# A nanobody against a Kaiserbacteria two-component regulator

The target was a two-component transcriptional regulator from Candidatus Kaiserbacteria, possibly a single domain of the full protein.

Target sequence: MNEEKKHILIVEDEPEIRAIYAHKLTDSGFSVLTAPSGKEGLAAALQHQPDLVLLDILMADLSGIEVLKQLRAHDEWGAHVPVILLTNVNPIEAMGEVIGKDVVDAMPTYYLVKASNDPSEVVAKISEVLAEPIT

Starting nanobody (VHH): QVQLVESGGGLVQAGGSLRLSCAASGFSLKGLSVAWYRQAPGKEREWVAAIFGDIDLTKYADSVKGRFTISRDNAKNTVYLQMNSLKPEDTAVYYCYVNFRRSYWGQGTQVTVSA

Folding the sequences together gives this model.
């Protein structure tokens, strides 16, 4: 039954990682959309307005930080949609490159390091975020 | 219900210190991006500091860098702002902020720094 399922967009350019998350999220009862690049991810997010975006930072065409900035600036949905940023970049580099003034204007919901969070842990976080009541 | 409650504000002389607390109820702050903002009378609200991620990455506005420290205690579901070497220019109402499916702001806590 897809009518009541929460919709997750996965923006990830590594096909193996993308498939792992798509399988785990589908098995957890979510409806899953995928995008293999930053530009396609941004377009899909704006078109489909998913309930959460799982977003890789390092992508060749458009970085996840830039995708996040454009989402947050686009409309009220984009300003508040839960975004989980993932990165396999050294945390010190991620802090220096990612957290400039732009992070204030485009704050992610969560920022997770792939080396410290296996896919099952990330899926559990997504489930927690989407299960929390907004009241 | 979801709430953020700031505390720890007060009157302090220039050069002094205060520690602000932001306690959350109704959701967990663990790993969540949390920011402090401040608003002086007649001015726009401005960002002060932020803490991100499960490894507690931190970032600061230039005006407070080296003087303020943001931290998180997951056991108490609380984020702190340690403010040292306070200046009269730091006088403001301080708010904690979370964007978690919508904007959540605390009620604010007043910090007054006398010359």
């Amino acid at each position: 039954m897809n009518e009541e399922k929460k919709h997750i967009l996965i923006v990830e350019d590594e096909p193996e990682i993308r498939a792992i998350y798509a399988h785990k999220l589908t098995d957890s009862g979510f409806s899953v959309l995928t995008a293999p690049s930053g530009k396609e991810g941004l377009a899909a997010a704006l078109q489909h307005q998913p309930d959460l975006v799982l977003l890789d930072i390092l992508m060749a065409d458009l970085s996840g930080i830039e995708v996040l900035k454009q989402l947050r600036a686009h409309d009220e949905w984009g300003a508040h949609v839960p975004v989980i940023l993932l990165t396999n970049v050294n945390p010190i580099e991620a802090m220096g490159e990612v957290i400039g003034k732009d992070v204030v204007d485009a704050m992610p919901t969560y920022y997770l390091v792939k080396a410290s969070n296996d896919p099952s842990e990330v899926v559990a976080k997504i489930s927690e975020v989407l299960a929390e009541p907004i009241t | 219900q979801v709430q953020l409650v700031e505390s720890g504000g007060g009157l302090v002389q220039a050069g002094g210190s205060l520690r602000l607390s932001c306690a959350a109820s109704g959701f967990s702050l663990k790993g969540l991006s949390v920011a402090w903002y401040r608003q002086a009378p007649g001015k726009e609200r401005e960002w002060v500091a932020a803490i991100f991620g499960d490894i507690d990455l931190t970032k600061y506005a230039d005006s407070v860098k080296g003087r303020f420290t943001i931290s998180r205690d997951n056991a108490k579901n609380t984020v702190y702002l340690q403010m040292n070497s306070l200046k009269p220019e730091d006088t403001a109402v301080y708010y904690c902020y979370v964007n978690f499916r919508r904007s959540y702001w605390g009620q604010g806590t007043q910090v007054t720094v006398s010359a």

Every structure and binding outcome here came from computation, and none was measured experimentally. Residues are numbered sequentially along each chain, without an antibody numbering scheme.

The site centred on target residues M107 to Y111, flanked by H80 and P82, a hydrophobic patch around I99, and the helix bearing V129. Each round modified the template, meaning the best design so far.

## CDR2 and the central strand

Round 1 tried D54L, which made a poorer predicted binder than the template. Binder D54 had touched target L112 and hydrogen-bonded to N117. Leucine kept the packing but could not make that bond, which probably explains the decline.

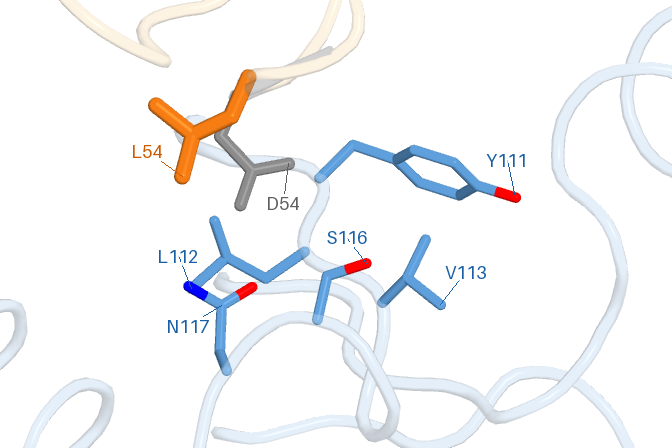
D54L near target L112 and N117, with the old side chain gray, the new one orange and target residues blue. Each close-up shows one of several predicted models, with close polar atoms joined by dashes; the text goes by what most predictions agree on, which may be fewer bonds.

With G53S+T58D in round 2, predicted affinity held about steady. Serine rested against target Y111, which glycine had only grazed, while position 58 had no consistent target contact with either side chain. The template was kept.

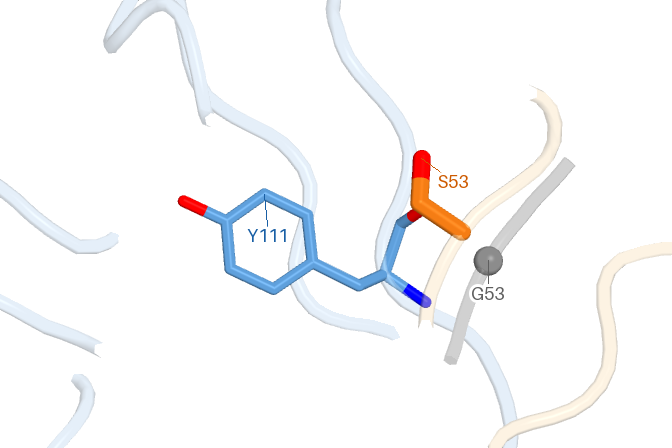
G53S beside target Y111.

Round 3 brought S33V+F52I, and the prediction was, in short, much worse. Valine retained the main-chain hydrogen bond to target T109 but lacked serine's hydroxyl, which had bonded to the backbone of P108 and T109. Binder F52 had spread across target I99, V103, M107 and P108, whereas isoleucine reached only V103 and Y111. Either loss could have been responsible.

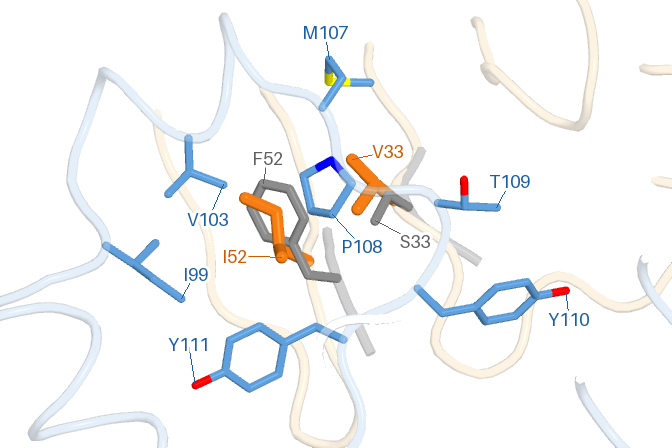
S33V+F52I with target I99, V103 and M107 through Y111.

## CDR3 between H80 and V129

In round 4, F100W gave a predicted binder roughly equivalent to the template and was not adopted. Both rings lay against target V129 and E132. Tryptophan exchanged packing on T109 and Y110 for a hydrogen bond to Y110, apparently an even trade.

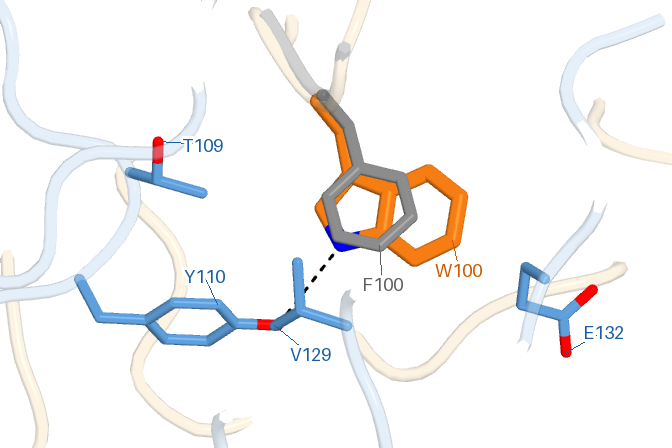
F100W among target T109, Y110, V129 and E132.

When the binder carried R101N in round 5, its predicted affinity fell. Arginine had leaned on target P82 and bonded to the E132 backbone, though it sat near the like charge of K6. Asparagine only brushed this surface, and binder N99 lost its hydrogen bonds to target A79 and H80. Those losses may have outweighed any relief from repulsion.

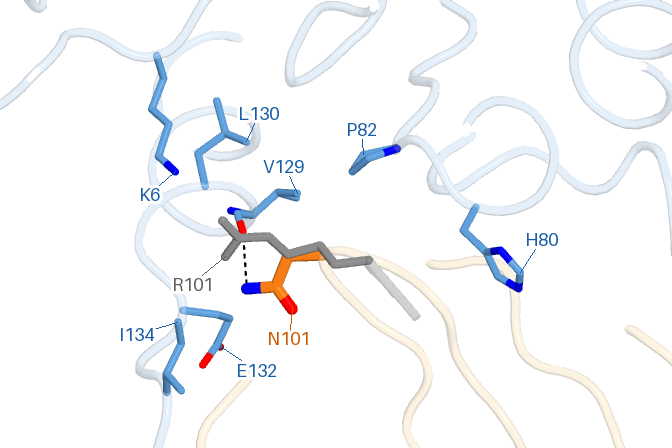
R101N near target K6, P82, V129 and E132.

The computed verdict on R101S, in round 6, was better. Serine also removed the charge and made little contact itself. This time, however, binder N99, while losing its bond to A79, gained hydrogen bonds to target T109 and the H80 backbone. Since asparagine had not helped, charge removal alone seems insufficient; the smaller side chain probably let the loop settle. R101S entered the template.

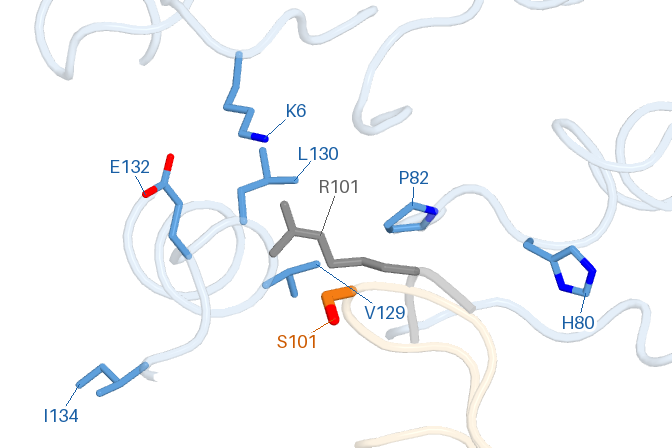
R101S near target K6, P82, V129 and E132.

Against this new template, A50I+N99W in round 7 made a far poorer predicted binder. Binder A50 had touched target M107, and N99 had bonded to R72, H80 and T109. The variant could not be docked with confidence, so its contacts are unknown. Crowding at either position, or loss of the asparagine's bonds, would be plausible.

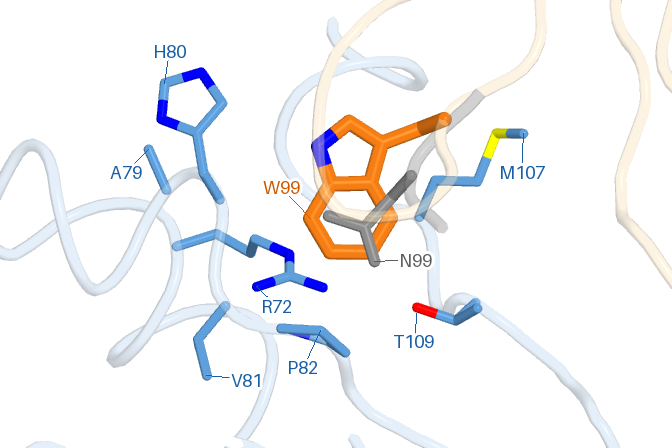
N99W with target R72, H80, M107 and T109.

With I55K+S103K in round 8, expected affinity dropped sharply. Lysine 55 largely gave up isoleucine's hydrophobic contact with target P91, while lysine 103 still bonded to and touched H80. Binder A50 and F52 both came away from target M107, and N99 lost a bond to T109. The disturbance thus reached the centre of the interface, though neither lysine can be singled out.

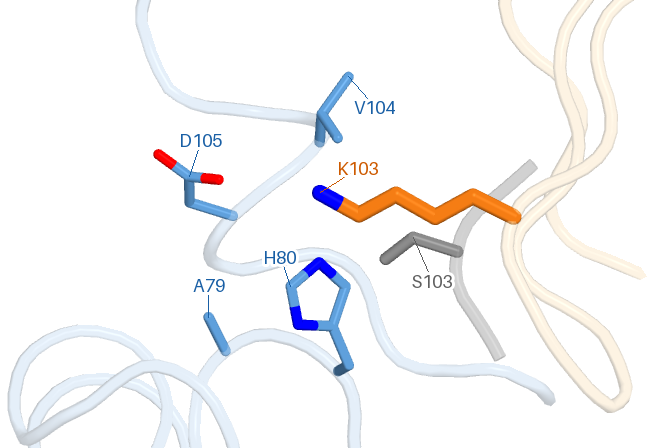
S103K near target A79, H80, V104 and D105.

## CDR1 and CDR3 on either side of T109

Round 9 combined L32Y+S101L, and the modelled result was much worse. Tyrosine touched target T109 and Y110, as leucine had. Leucine 101 met P82 and made a main-chain bond with H80, but the nanobody shifted, separating binder A50 and F52 from target M107, and binder L57 from M95. Extra bulk at either position may have displaced it.

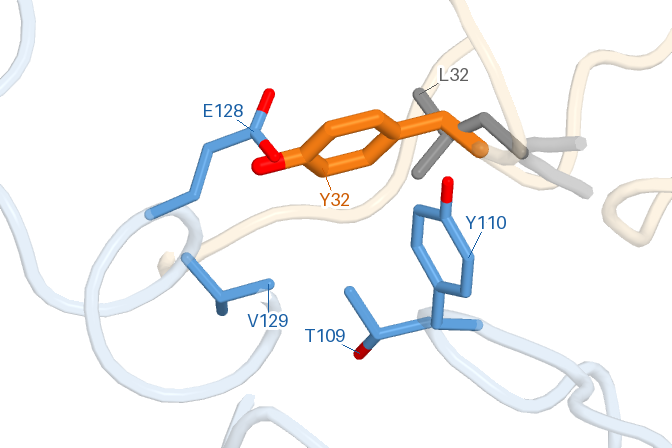
L32Y beside target T109, Y110, E128 and V129.

In round 10, G31D+R102G made a better predicted binder than the template. Glycine 31 had hardly engaged the target, whereas aspartate lay against Y110 and formed a salt bridge with K125. Position 102 made only glancing contact before and after. The salt bridge is the most visible explanation, but removing the arginine or loosening CDR3 could also have contributed. Both substitutions were carried forward.

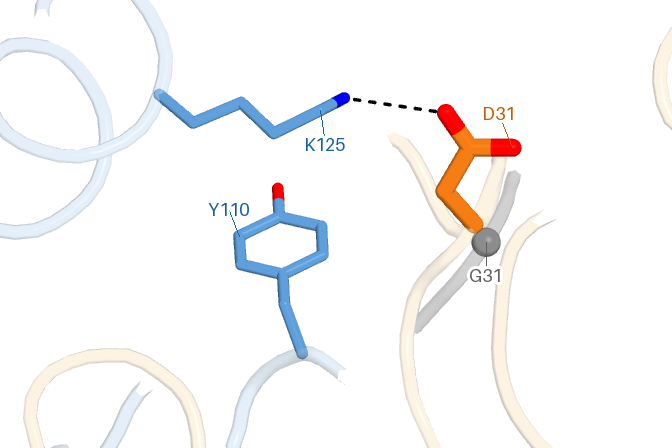
G31D beside target Y110 and K125.

Given S33N in round 11, the binder's predicted affinity stayed about level. Asparagine preserved the hydrogen bond to the target P108 backbone and the main-chain bond to T109, while its packing moved from P108 to T109 and Y110. Either polar side chain seemed able to do this job, and the template kept serine.

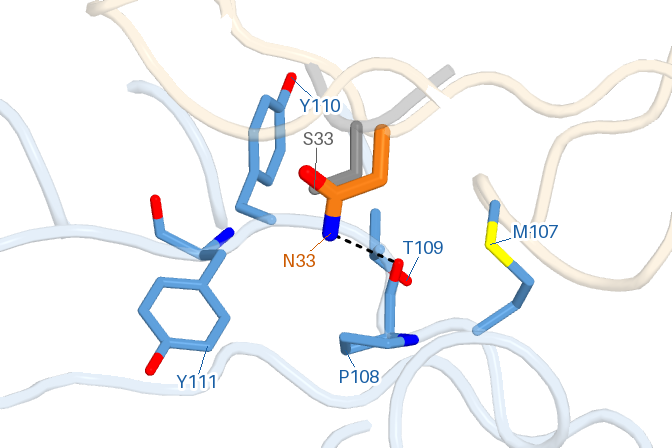
S33N along target M107 through Y111.

## CDR3 from H80 across to the helix

For S103G, in round 12, the prediction in a word was worse. Serine had both touched and hydrogen-bonded to target H80, which glycine scarcely reached. The binder shifted, and its F52 and D54 lost contact with target I99 and the bond to N117, respectively. The hydroxyl probably helped hold the nanobody's orientation.

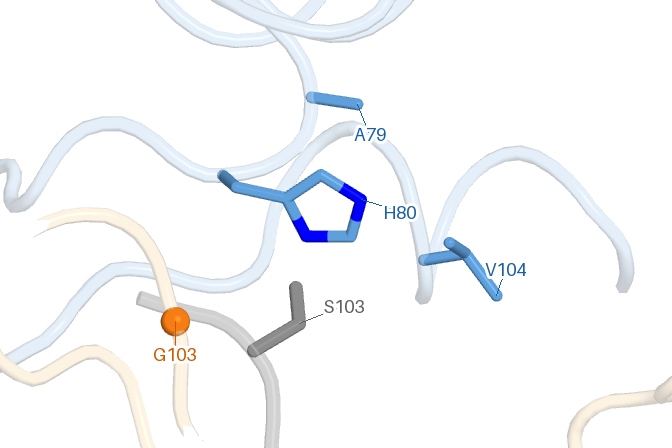
S103G near target A79, H80 and V104.

Round 13 introduced Y97V+N99L, a far poorer predicted binder than the template. Valine lost tyrosine's contact with target M107. Leucine 99 reached M107 and kept the main-chain bond to T109, but could not reproduce asparagine's side-chain bonds to H80 and T109. Binder S103 also lost its bond to H80. The new hydrophobic contact apparently could not make up for the combined losses.

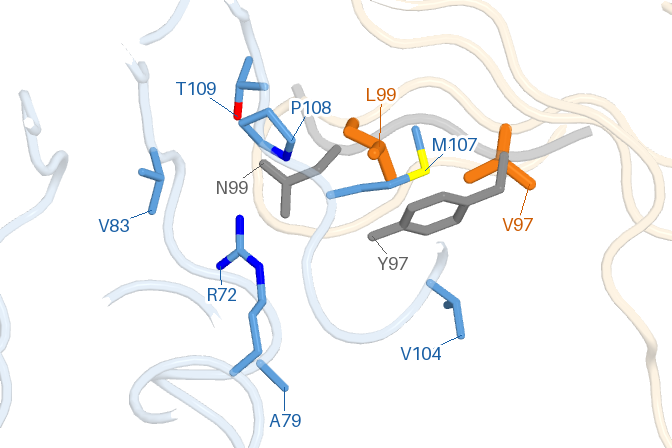
Y97V+N99L with target R72, V104, M107 and T109.

On restoring arginine with S101R in round 14, predicted affinity fell steeply. Serine had rested on target V129; arginine reached P82 and I134 and bonded to the backbone of L130 and E132. Yet binder N99 lost its bond to the H80 backbone and its main-chain bond to T109. As in round 6, position 101 seemed to matter mainly through its effect on N99.

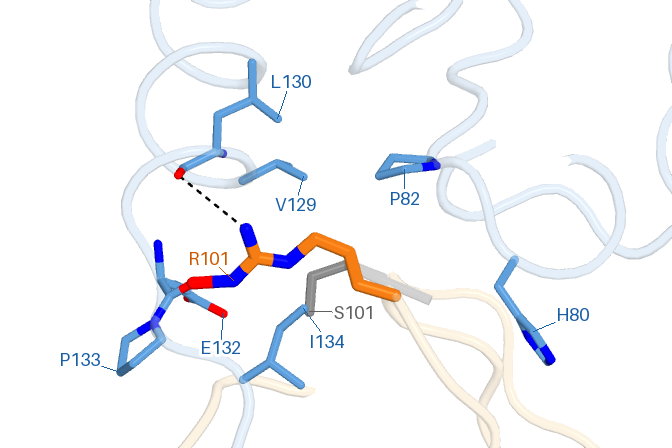
S101R among target P82, V129, L130, E132 and I134.

Round 15 paired F100V+S103R, and the computed outcome was much worse. Phenylalanine had covered target E128 and V129, whereas valine only skimmed the surface. Arginine gained a salt bridge to target E76 but lost serine's hydrogen bond to H80. Either the missing ring or the long cation could have been costly, and the template stood.

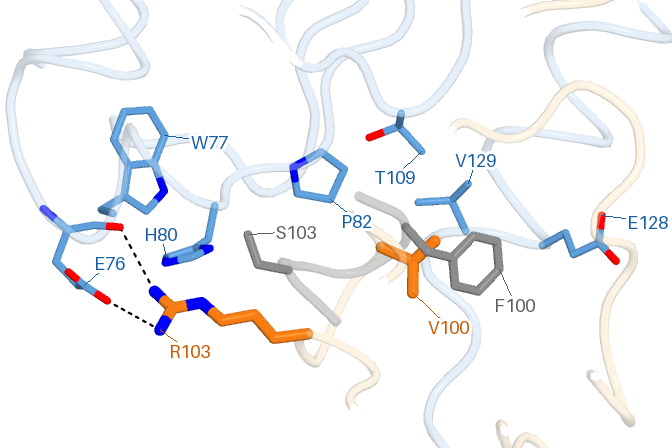
F100V+S103R with target E76, H80, E128 and V129.

## What this surface favors

The best design was the round 10 template, carrying G31D+R101S+R102G. It was predicted to bind far better than the starting nanobody, with a confidently modelled interface.

Its sequence: QVQLVESGGGLVQAGGSLRLSCAASGFSLKDLSVAWYRQAPGKEREWVAAIFGDIDLTKYADSVKGRFTISRDNAKNTVYLQMNSLKPEDTAVYYCYVNFSGSYWGQGTQVTVSA

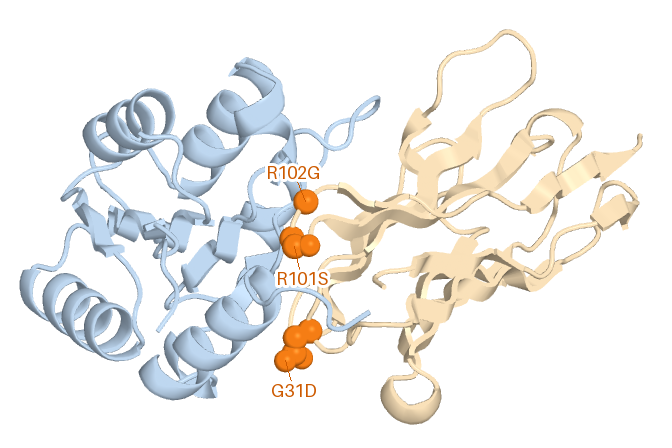
The final complex, with the target pale blue, the binder pale orange and the side chains that differ from the start as orange spheres.

The predictions favored a binder anchored by hydrogen bonds: serine or asparagine at 33 against target P108 and T109, N99 between H80 and T109, S103 on H80, and D54 on N117. Around these they favored hydrophobic cover, with F52 and Y97 over target M107, I55 on P91, and an aromatic ring at 100 on V129, although the support for 52, 55 and 97 came only from paired substitutions.

They also favored a small serine at 101, and aspartate at 31 facing target K125 together with glycine at 102. They disfavored arginine or asparagine at 101 and the loss of polar groups at 54 or 103. Pairs that put hydrophobic residues at 99 or long cations at 103 fared badly as well. In these models, extra contacts at the rim did not compensate for disturbing the bonds around H80 and T109.